# Side-chain swaps in a nanobody against an Agaricales peptidase S26 protein

The target was a peptidase S26 domain-containing protein from Agaricales.

Target sequence: MWMRRSTCWTLLRTTRSYSWRPFRDVGGPLALSKRVAVRTLKVLNFLFAVHLFTTYVGRASFMSGPSMLPTLANSGEIVIEDCLTYRLFPSALARGDLITLESPIAPGRIICKRLIGLPGDIVCVDPTGEVAPSEEHVIVPKGHIWISGDNAAASRDSRMYGPVPIGLVKGRLFARIWPPRSFTVFKNETTYIQSS

Starting nanobody, numbered sequentially rather than by an antibody scheme: EVQLVESGGGVVQPGGSLRLSCAASGSISNFFLAAWYRQAPGKQRELVALINSIGHTNSADSVKGRFTISRVNAKDTVYLQMNSLRPEDTALYYCYMLYVSGDSEKDYWGQGTLVTVSS

Folding the sequences together gives this model.
Amino acid sequence: MWMRRSTCWTLLRTTRSYSWRPFRDVGGPLALSKRVAVRTLKVLNFLFAVHLFTTYVGRASFMSGPSMLPTLANSGEIVIEDCLTYRLFPSALARGDLITLESPIAPGRIICKRLIGLPGDIVCVDPTGEVAPSEEHVIVPKGHIWISGDNAAASRDSRMYGPVPIGLVKGRLFARIWPPRSFTVFKNETTYIQSS
Amino acid sequence: EVQLVESGGGVVQPGGSLRLSCAASGSISNFFLAAWYRQAPGKQRELVALINSIGHTNSADSVKGRFTISRVNAKDTVYLQMNSLRPEDTALYYCYMLYVSGDSEKDYWGQGTLVTVSS
């Protein structure tokens, strides 16, 4: 069954008027530049929102270096950092947390270490005795933390440069997301309540 | 304002010794870290030696046993004793101090003192 000629012709005429319409909204340079400007502003707004989120809320980071072996591989891992919780709740940083911070000895370089001591804690300077007597202890000053790499032999940490100002902290590791077979949510055993 | 004044650089023959000093102008009696860095032409700045807030020292492996960092607490002066100098030690040497003033961390760099080891 084909449609009646009048119906088919009416549809073709409607289709013809679509194809015969001039591009009236293909305006001059001003209309095109307004569309480009709006899209550019939307892209810039999105990029700025991403920047704010990765600065203050959370970000993915590539991990490298031997200082956190075996907890973190020497290279090839991607972690998710929590950048918000410790800013909202100053007590959210806990002993045993994995943190990222600006290096005290290489300004501008971000390093990852384990938080060992909070302000007021008594910490052993070097339990191995290699760089300080194994019985030597210090009290972590107010506004400071004591940090250490999990691989002591390959770590430049508080055993070398002492207590670090807490203001250098940039984030707390939440999870390893790459490689997928090594997916792990980092949990602090001292504050962890087992739930299933 | 705190300024770091380096002195003691110069030209020395291989095997010679120099002692660099860094004095802080102003009242900084509570630094967390003092260090010496060096930058050779065309190379990145590298850490040479440090002394931390508890008085322990560390040196880079390339200078271990030859360079010694020390501190005079009463005067906030930091020294780098450089012995058995080699041509590869030729660089611009910078003093660095990290400390807290009030609620903020502040780092200070000296302007650098040139050490040249030439045969």

All structures and binding effects here were computed, not measured, and may be mistaken.

## Phe32Tyr

The Phe32Tyr candidate was built from the starting nanobody and was predicted to be the stronger binder. In CDR1, Phe32 had rested against the target's His144 and Pro165. Tyrosine lay against target Pro104, Pro163, Val164 and Pro165 and hydrogen-bonded to the Pro163 backbone. Keeping a ring among the prolines while adding a polar anchor probably helped, although the whole pose also shifted. This became the running best.

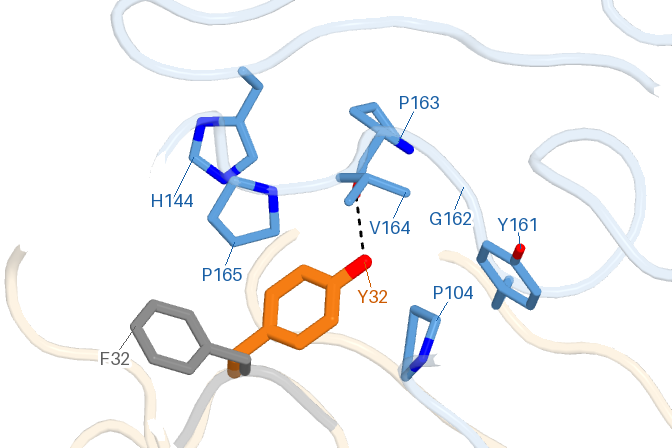
Phe32Tyr, with the old binder laid onto the new pose, the old side chain in gray, the new in orange, and target residues including Pro163 and Pro165 in blue. Here and below, any dashes link polar atoms that lie close in one sampled model; the text follows the consensus of the predictions, so the two can differ.

## Asn52Tyr

Asn52Tyr was predicted to leave the nanobody far less able to bind. Asn52, in CDR2, had hydrogen-bonded to the backbone of target Tyr161. With tyrosine there, no reliable complex emerged, perhaps because a large ring could not fit where the short amide had approached the main chain.

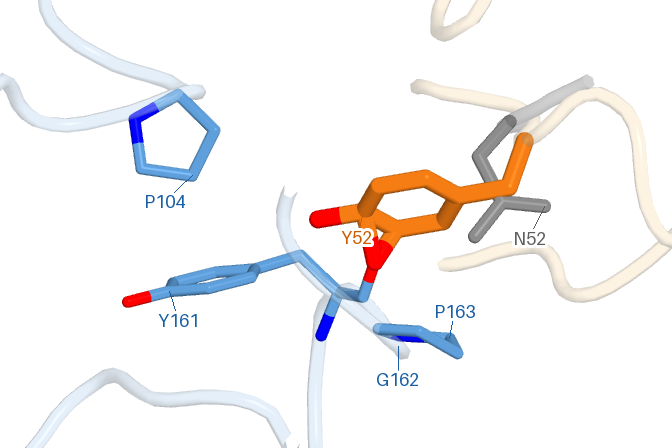
Asn52Tyr beside target Tyr161, Gly162 and Pro163.

## Ile54Phe/Asn58Phe

What Ile54Phe/Asn58Phe did, basically, was boost predicted binding. In CDR2, Ile54 had touched target Pro163, whereas Phe54 reached Pro141 and His144. Phe58 kept its predecessor's contact with target Met160 and added Val131. Between them, the binder's His56 gained hydrogen bonds to the backbone of target Arg159 and Met160. The rings may have seated the loop better, but this candidate could not separate their contributions. Both were carried forward.

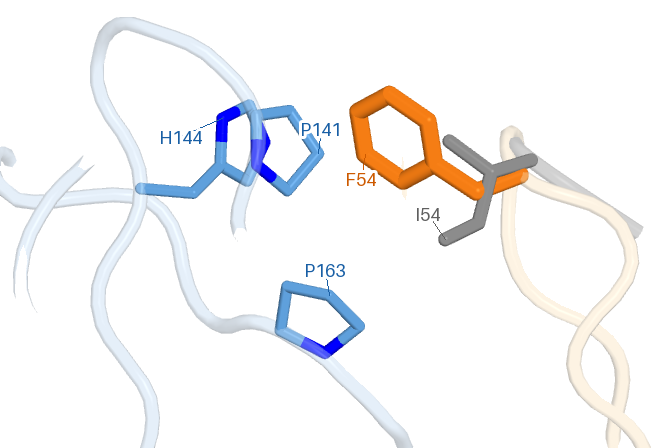
Ile54Phe with target Pro141, His144 and Pro163.

## Tyr32Val/Phe58Gln

For Tyr32Val/Phe58Gln, the computed verdict was strongly destabilizing for binding. The pair removed the tyrosine anchored at target Pro163 and the ring lying on target Val131 and Met160. The nanobody could not be placed with confidence, so there were no new contacts to show which loss mattered more.

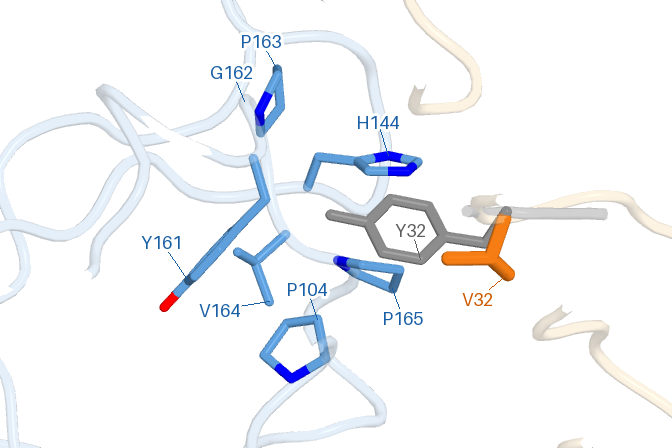
Tyr32Val, laid onto the earlier design's pose, near target Pro104, Pro163 and Pro165.

## Gly102Tyr

It seemed that Gly102Tyr left predicted affinity about where it was. The CDR3 glycine had only grazed target Gly167, and tyrosine did no more. A large side chain has little to offer unless it finds a surface to cover. The running best kept its glycine.

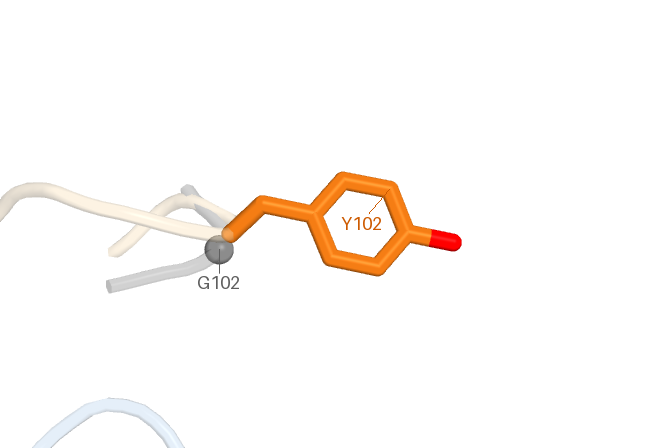
Gly102Tyr, with no target residue close enough to be drawn.

## Leu33Lys

Consider Leu33Lys, which sharply worsened modelled binding. Leu33 in CDR1 had made only glancing contact with target Pro104, Ile105 and Tyr161, yet the lysine candidate had no dependable pose. Those neighbours are largely nonpolar, so a likely cost was pulling a charge out of water with no opposite charge to meet it.

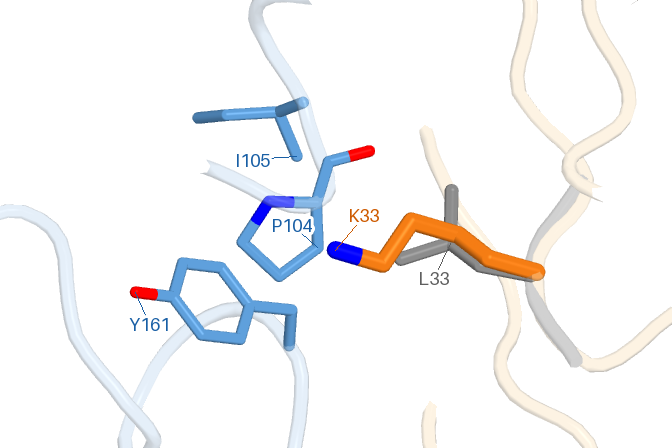
Leu33Lys, overlaid on the earlier pose, beside target Pro104, Ile105 and Tyr161.

## Tyr32Val

Built from the running best, the Tyr32Val candidate was predicted to be a much weaker binder. Of the tyrosine's partners on the target, valine kept only Pro165, and the hydrogen bond to Pro163 disappeared. The binder's Phe54 also lost touch with target His144. Valine was apparently too short to span the patch, and this swap alone could have accounted for the earlier Tyr32Val/Phe58Gln result.

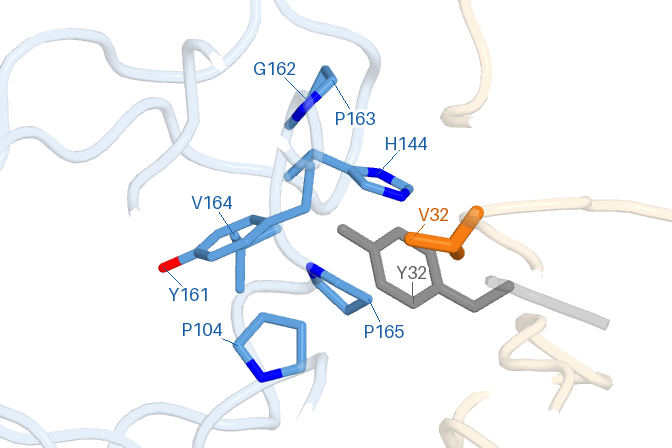
Tyr32Val with target Pro104, His144 and Tyr161 through Pro165.

## Tyr32Pro/Tyr96Phe

Tyr32Pro/Tyr96Phe was expected to leave the nanobody much less able to bind, and it gave no convincing complex. Tyr96 in CDR3 had leaned on target Pro107 and hydrogen-bonded to the Pro104 backbone. Phenylalanine lacks the hydroxyl for such a bond, while proline at 32 removed both ring and hydroxyl and may have bent CDR1. The damage could not be divided between them.

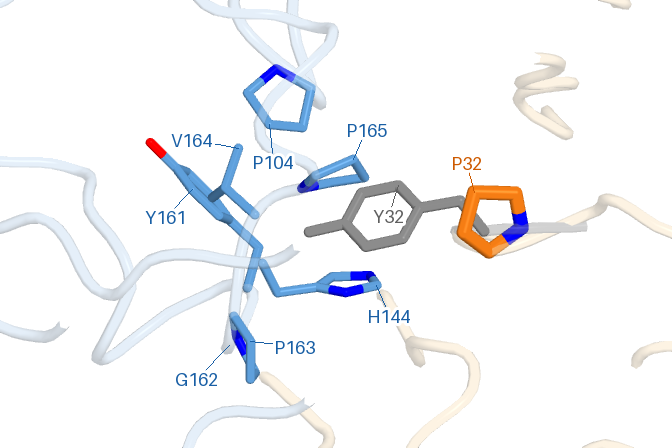
Tyr32Pro, placed on the earlier pose, near target Pro163, Val164 and Pro165.

## Phe58Asn/Asp103Tyr

In essence, Phe58Asn/Asp103Tyr left predicted binding about as it was. Asn58 still touched target Met160 and hydrogen-bonded to its backbone. In CDR3, Asp103 had skimmed target Arg87, Gly167 and Lys170, whereas tyrosine settled against Tyr86, Arg87, Ile166 and Gly167.

Meanwhile, the binder's His56 and Tyr96 lost their bonds to target Arg159 and Pro104, respectively. Gains and losses may have cancelled, and neither swap was kept.

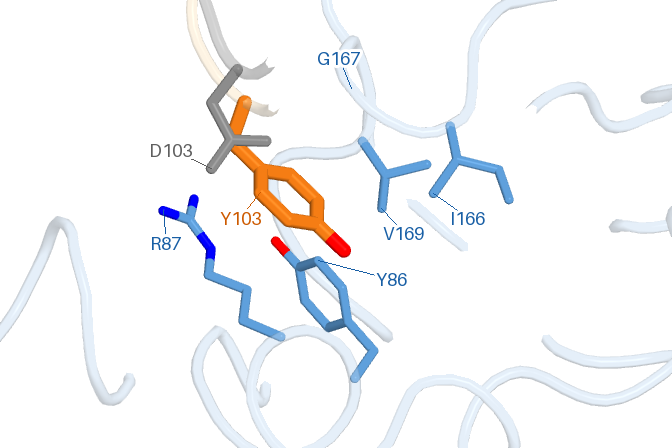
Asp103Tyr with target Tyr86, Arg87, Ile166 and Gly167.

## Tyr32Met

The predicted verdict on Tyr32Met was a large loss of binding. Methionine reached target Pro104, Val164 and Pro165, but neither touched Pro163 nor bonded to its backbone. Elsewhere, the binder's Leu47 came away from target Met160, and Phe54 from Pro141. A flexible hydrophobic chain seemed a poor substitute for a rigid ring tipped with a hydrogen-bond donor.

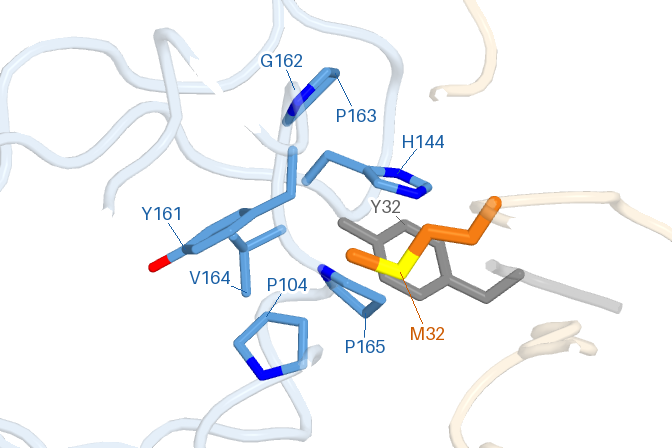
Tyr32Met among target Pro104, Pro163, Val164 and Pro165.

## His56Asn/Tyr96Val

His56Asn/Tyr96Val appeared to leave computed affinity far lower. His56 had bonded to the backbone of target Arg159 and Met160 while lying against Tyr161 and Gly162, and Tyr96 had held target Pro104 and Pro107. No trustworthy pose remained. Shortening both side chains plausibly loosened the grip on both target segments, though neither swap was tested alone.

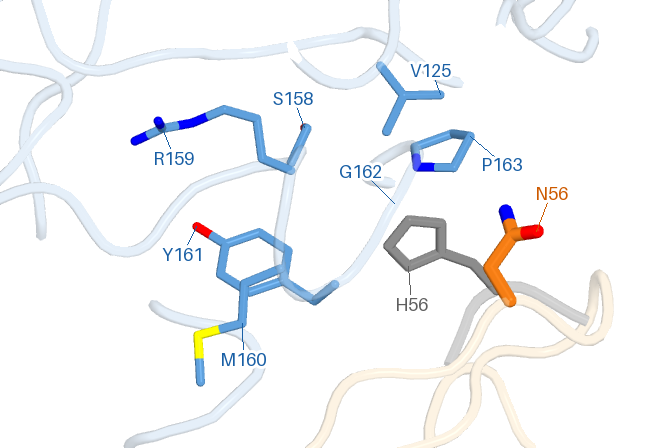
His56Asn, superimposed on the earlier pose, near target Arg159 through Gly162.

## Asp107His

Take Asp107His, which improved binding in the prediction. The binder's Asp107, in CDR3, had contacted only the target's Pro107. Histidine kept that contact and also reached target Glu102, resting against it and forming a hydrogen bond. Aspartate tends to repel a nearby glutamate, whereas histidine can donate a hydrogen bond to it, which probably explained the gain. This candidate became the running best.

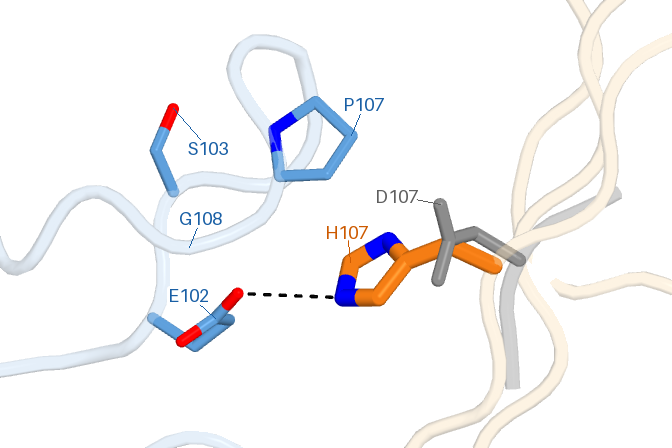
Asp107His with target Glu102, Ser103, Pro107 and Gly108.

## Leu33Phe

The Leu33Phe candidate, made from the new running best, was predicted to bind far more weakly. Phenylalanine pressed on target Ile105 and Tyr161, which leucine had merely brushed. However, the binder's Leu47 and Leu50 lost contact with target Met160 and Tyr161, respectively, and His56 lost its bond to Met160. The ring may have acted as a wedge, gaining contact at its neighbours' expense.

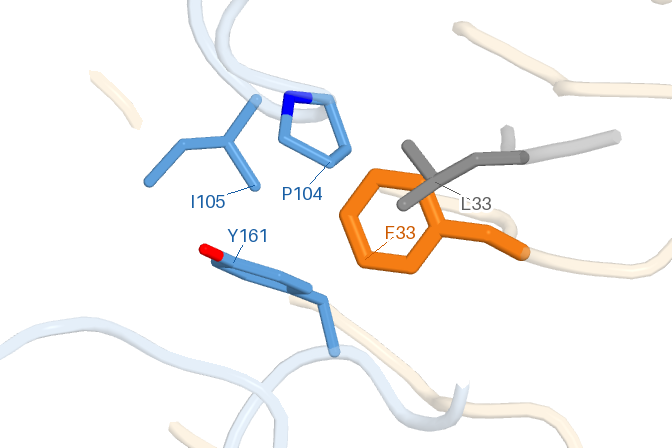
Leu33Phe beside target Pro104, Ile105 and Tyr161.

## Phe58Val

Phe58Val was predicted to leave the nanobody less able to bind. Both side chains touched target Met160, by now the only partner of Phe58, so the contacts did not explain the drop. Valine may simply have covered the methionine less well.

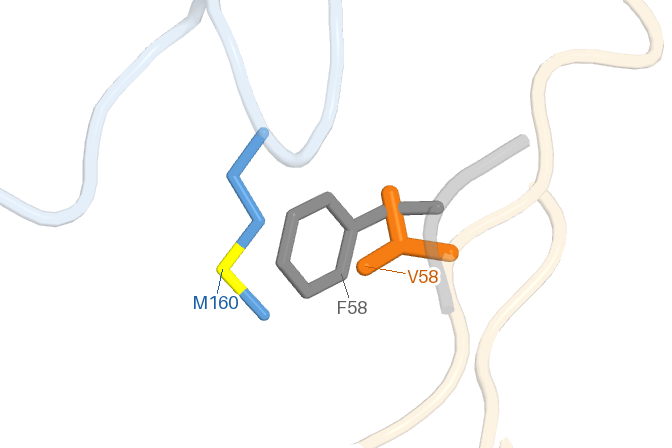
Phe58Val next to target Met160.

## Tyr32Arg/Phe58Tyr

What Tyr32Arg/Phe58Tyr did was greatly reduce modelled binding, leaving no credible placement on the target. Arginine put a flexible, charged chain where a ring had lain along target Pro163 to Pro165, and tyrosine added a hydroxyl to the ring facing Met160. Earlier single swaps made position 32 the likelier culprit, without clearing position 58.

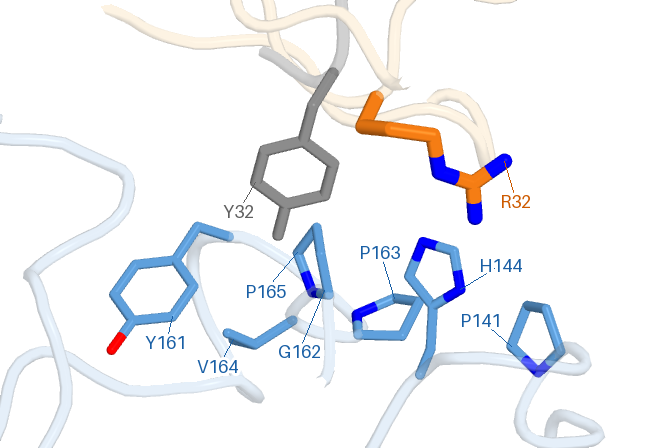
Tyr32Arg near target His144, Pro163 and Pro165.

## Leu33Pro

On Leu33Pro, the computed verdict was destabilizing for binding. Proline turned leucine's faint contact with target Tyr161 into a closer one, but the pose moved. The binder's adjacent Tyr32 lost its backbone hydrogen bond and its contacts with target Pro163 and Pro165. Proline restricts the main chain, so it may have reshaped CDR1 and drawn the tyrosine away.

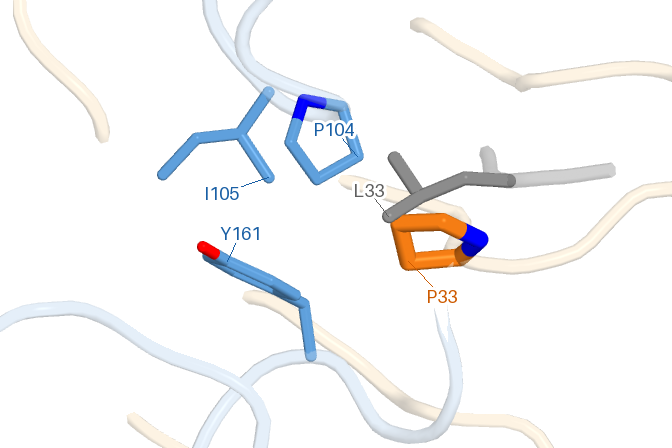
Leu33Pro with target Pro104, Ile105 and Tyr161.

## Tyr32Lys/Phe58Leu

It seemed that Tyr32Lys/Phe58Leu left predicted affinity much lower. The rings facing target Pro163 and Met160 were both gone, and the pose was too uncertain to interpret. Lysine presumably suited the proline-rich patch poorly, although leucine at 58 could have contributed.

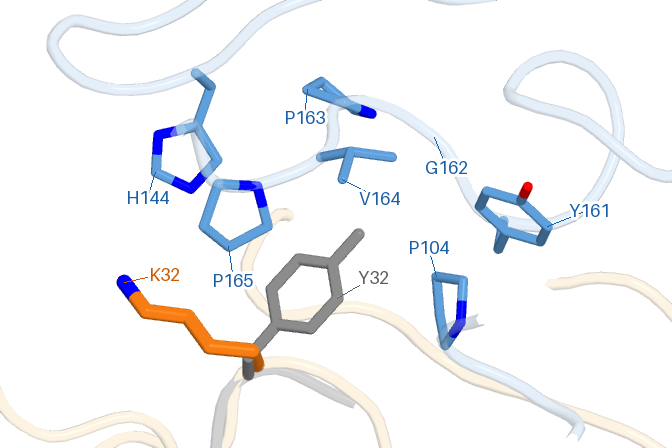
Tyr32Lys, set onto the earlier pose, near target Pro163, Val164 and Pro165.

## Phe58Asn

Consider Phe58Asn, which left predicted binding roughly unchanged. Like phenylalanine, the restored asparagine touched target Met160, and it added a hydrogen bond to that residue's backbone. The binder's Leu47 also picked up target Ile105. The bond may have made up for the missing ring, something valine's side chain could not do.

This hinted that Phe54 had supplied much of the gain from Ile54Phe/Asn58Phe, though His107 had been added since. The running best kept Phe58.

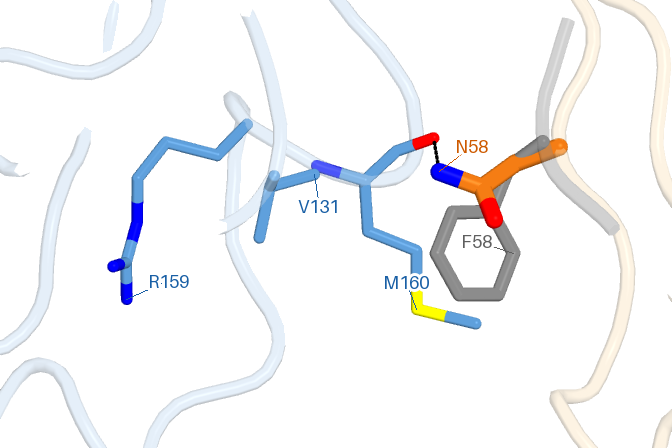
Phe58Asn with target Val131, Arg159 and Met160.

## The resulting design

The best design overall carried Phe32Tyr/Ile54Phe/Asn58Phe/Asp107His. It was predicted to bind far better than the start, with moderate confidence in the modelled interface.

Final sequence: EVQLVESGGGVVQPGGSLRLSCAASGSISNFYLAAWYRQAPGKQRELVALINSFGHTFSADSVKGRFTISRVNAKDTVYLQMNSLRPEDTALYYCYMLYVSGDSEKHYWGQGTLVTVSS

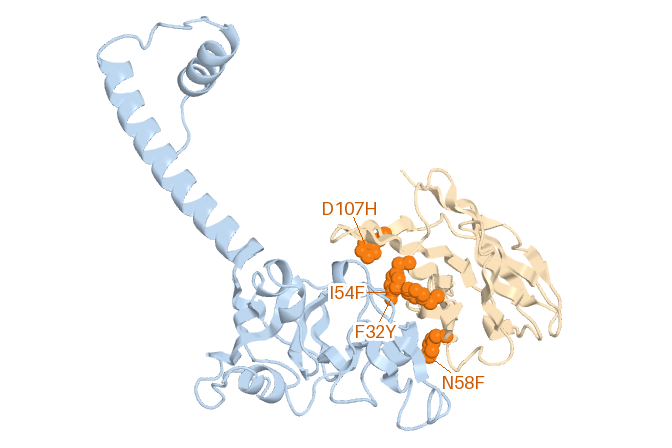
The whole final complex, with the target pale blue, the binder pale orange and the side chains that differ from the start as orange spheres.

## What this target wants from a binder

The predictions favored side chains that covered the target's proline-rich loops while hydrogen-bonding to their backbone. The clearest case was binder Tyr32 on target Pro163 to Pro165, which outperformed phenylalanine, valine and methionine. Binder Asn52 and His56 held the backbone at target Tyr161 and Met160, and Tyr96 held it at Pro104, though His56 and Tyr96 were changed only in pairs. Framework Tyr37 bonded similarly to target Ile105 but was never varied.

Around those anchors, the models favored histidine at binder position 107, facing target Glu102, and probably phenylalanine at 54, against target Pro141 and His144. Position 58 accepted either phenylalanine or a hydrogen-bonding asparagine beside target Met160. Position 33 did best with leucine, a moderate nonpolar side chain making only light contact.

The predictions argued against replacing the binder's Tyr32, putting a bulky ring at 52, using valine at 58, or placing a positive charge, an aromatic ring or proline at 33. Tyrosine at binder position 102, or at 103 alongside Phe58Asn, brought no predicted benefit.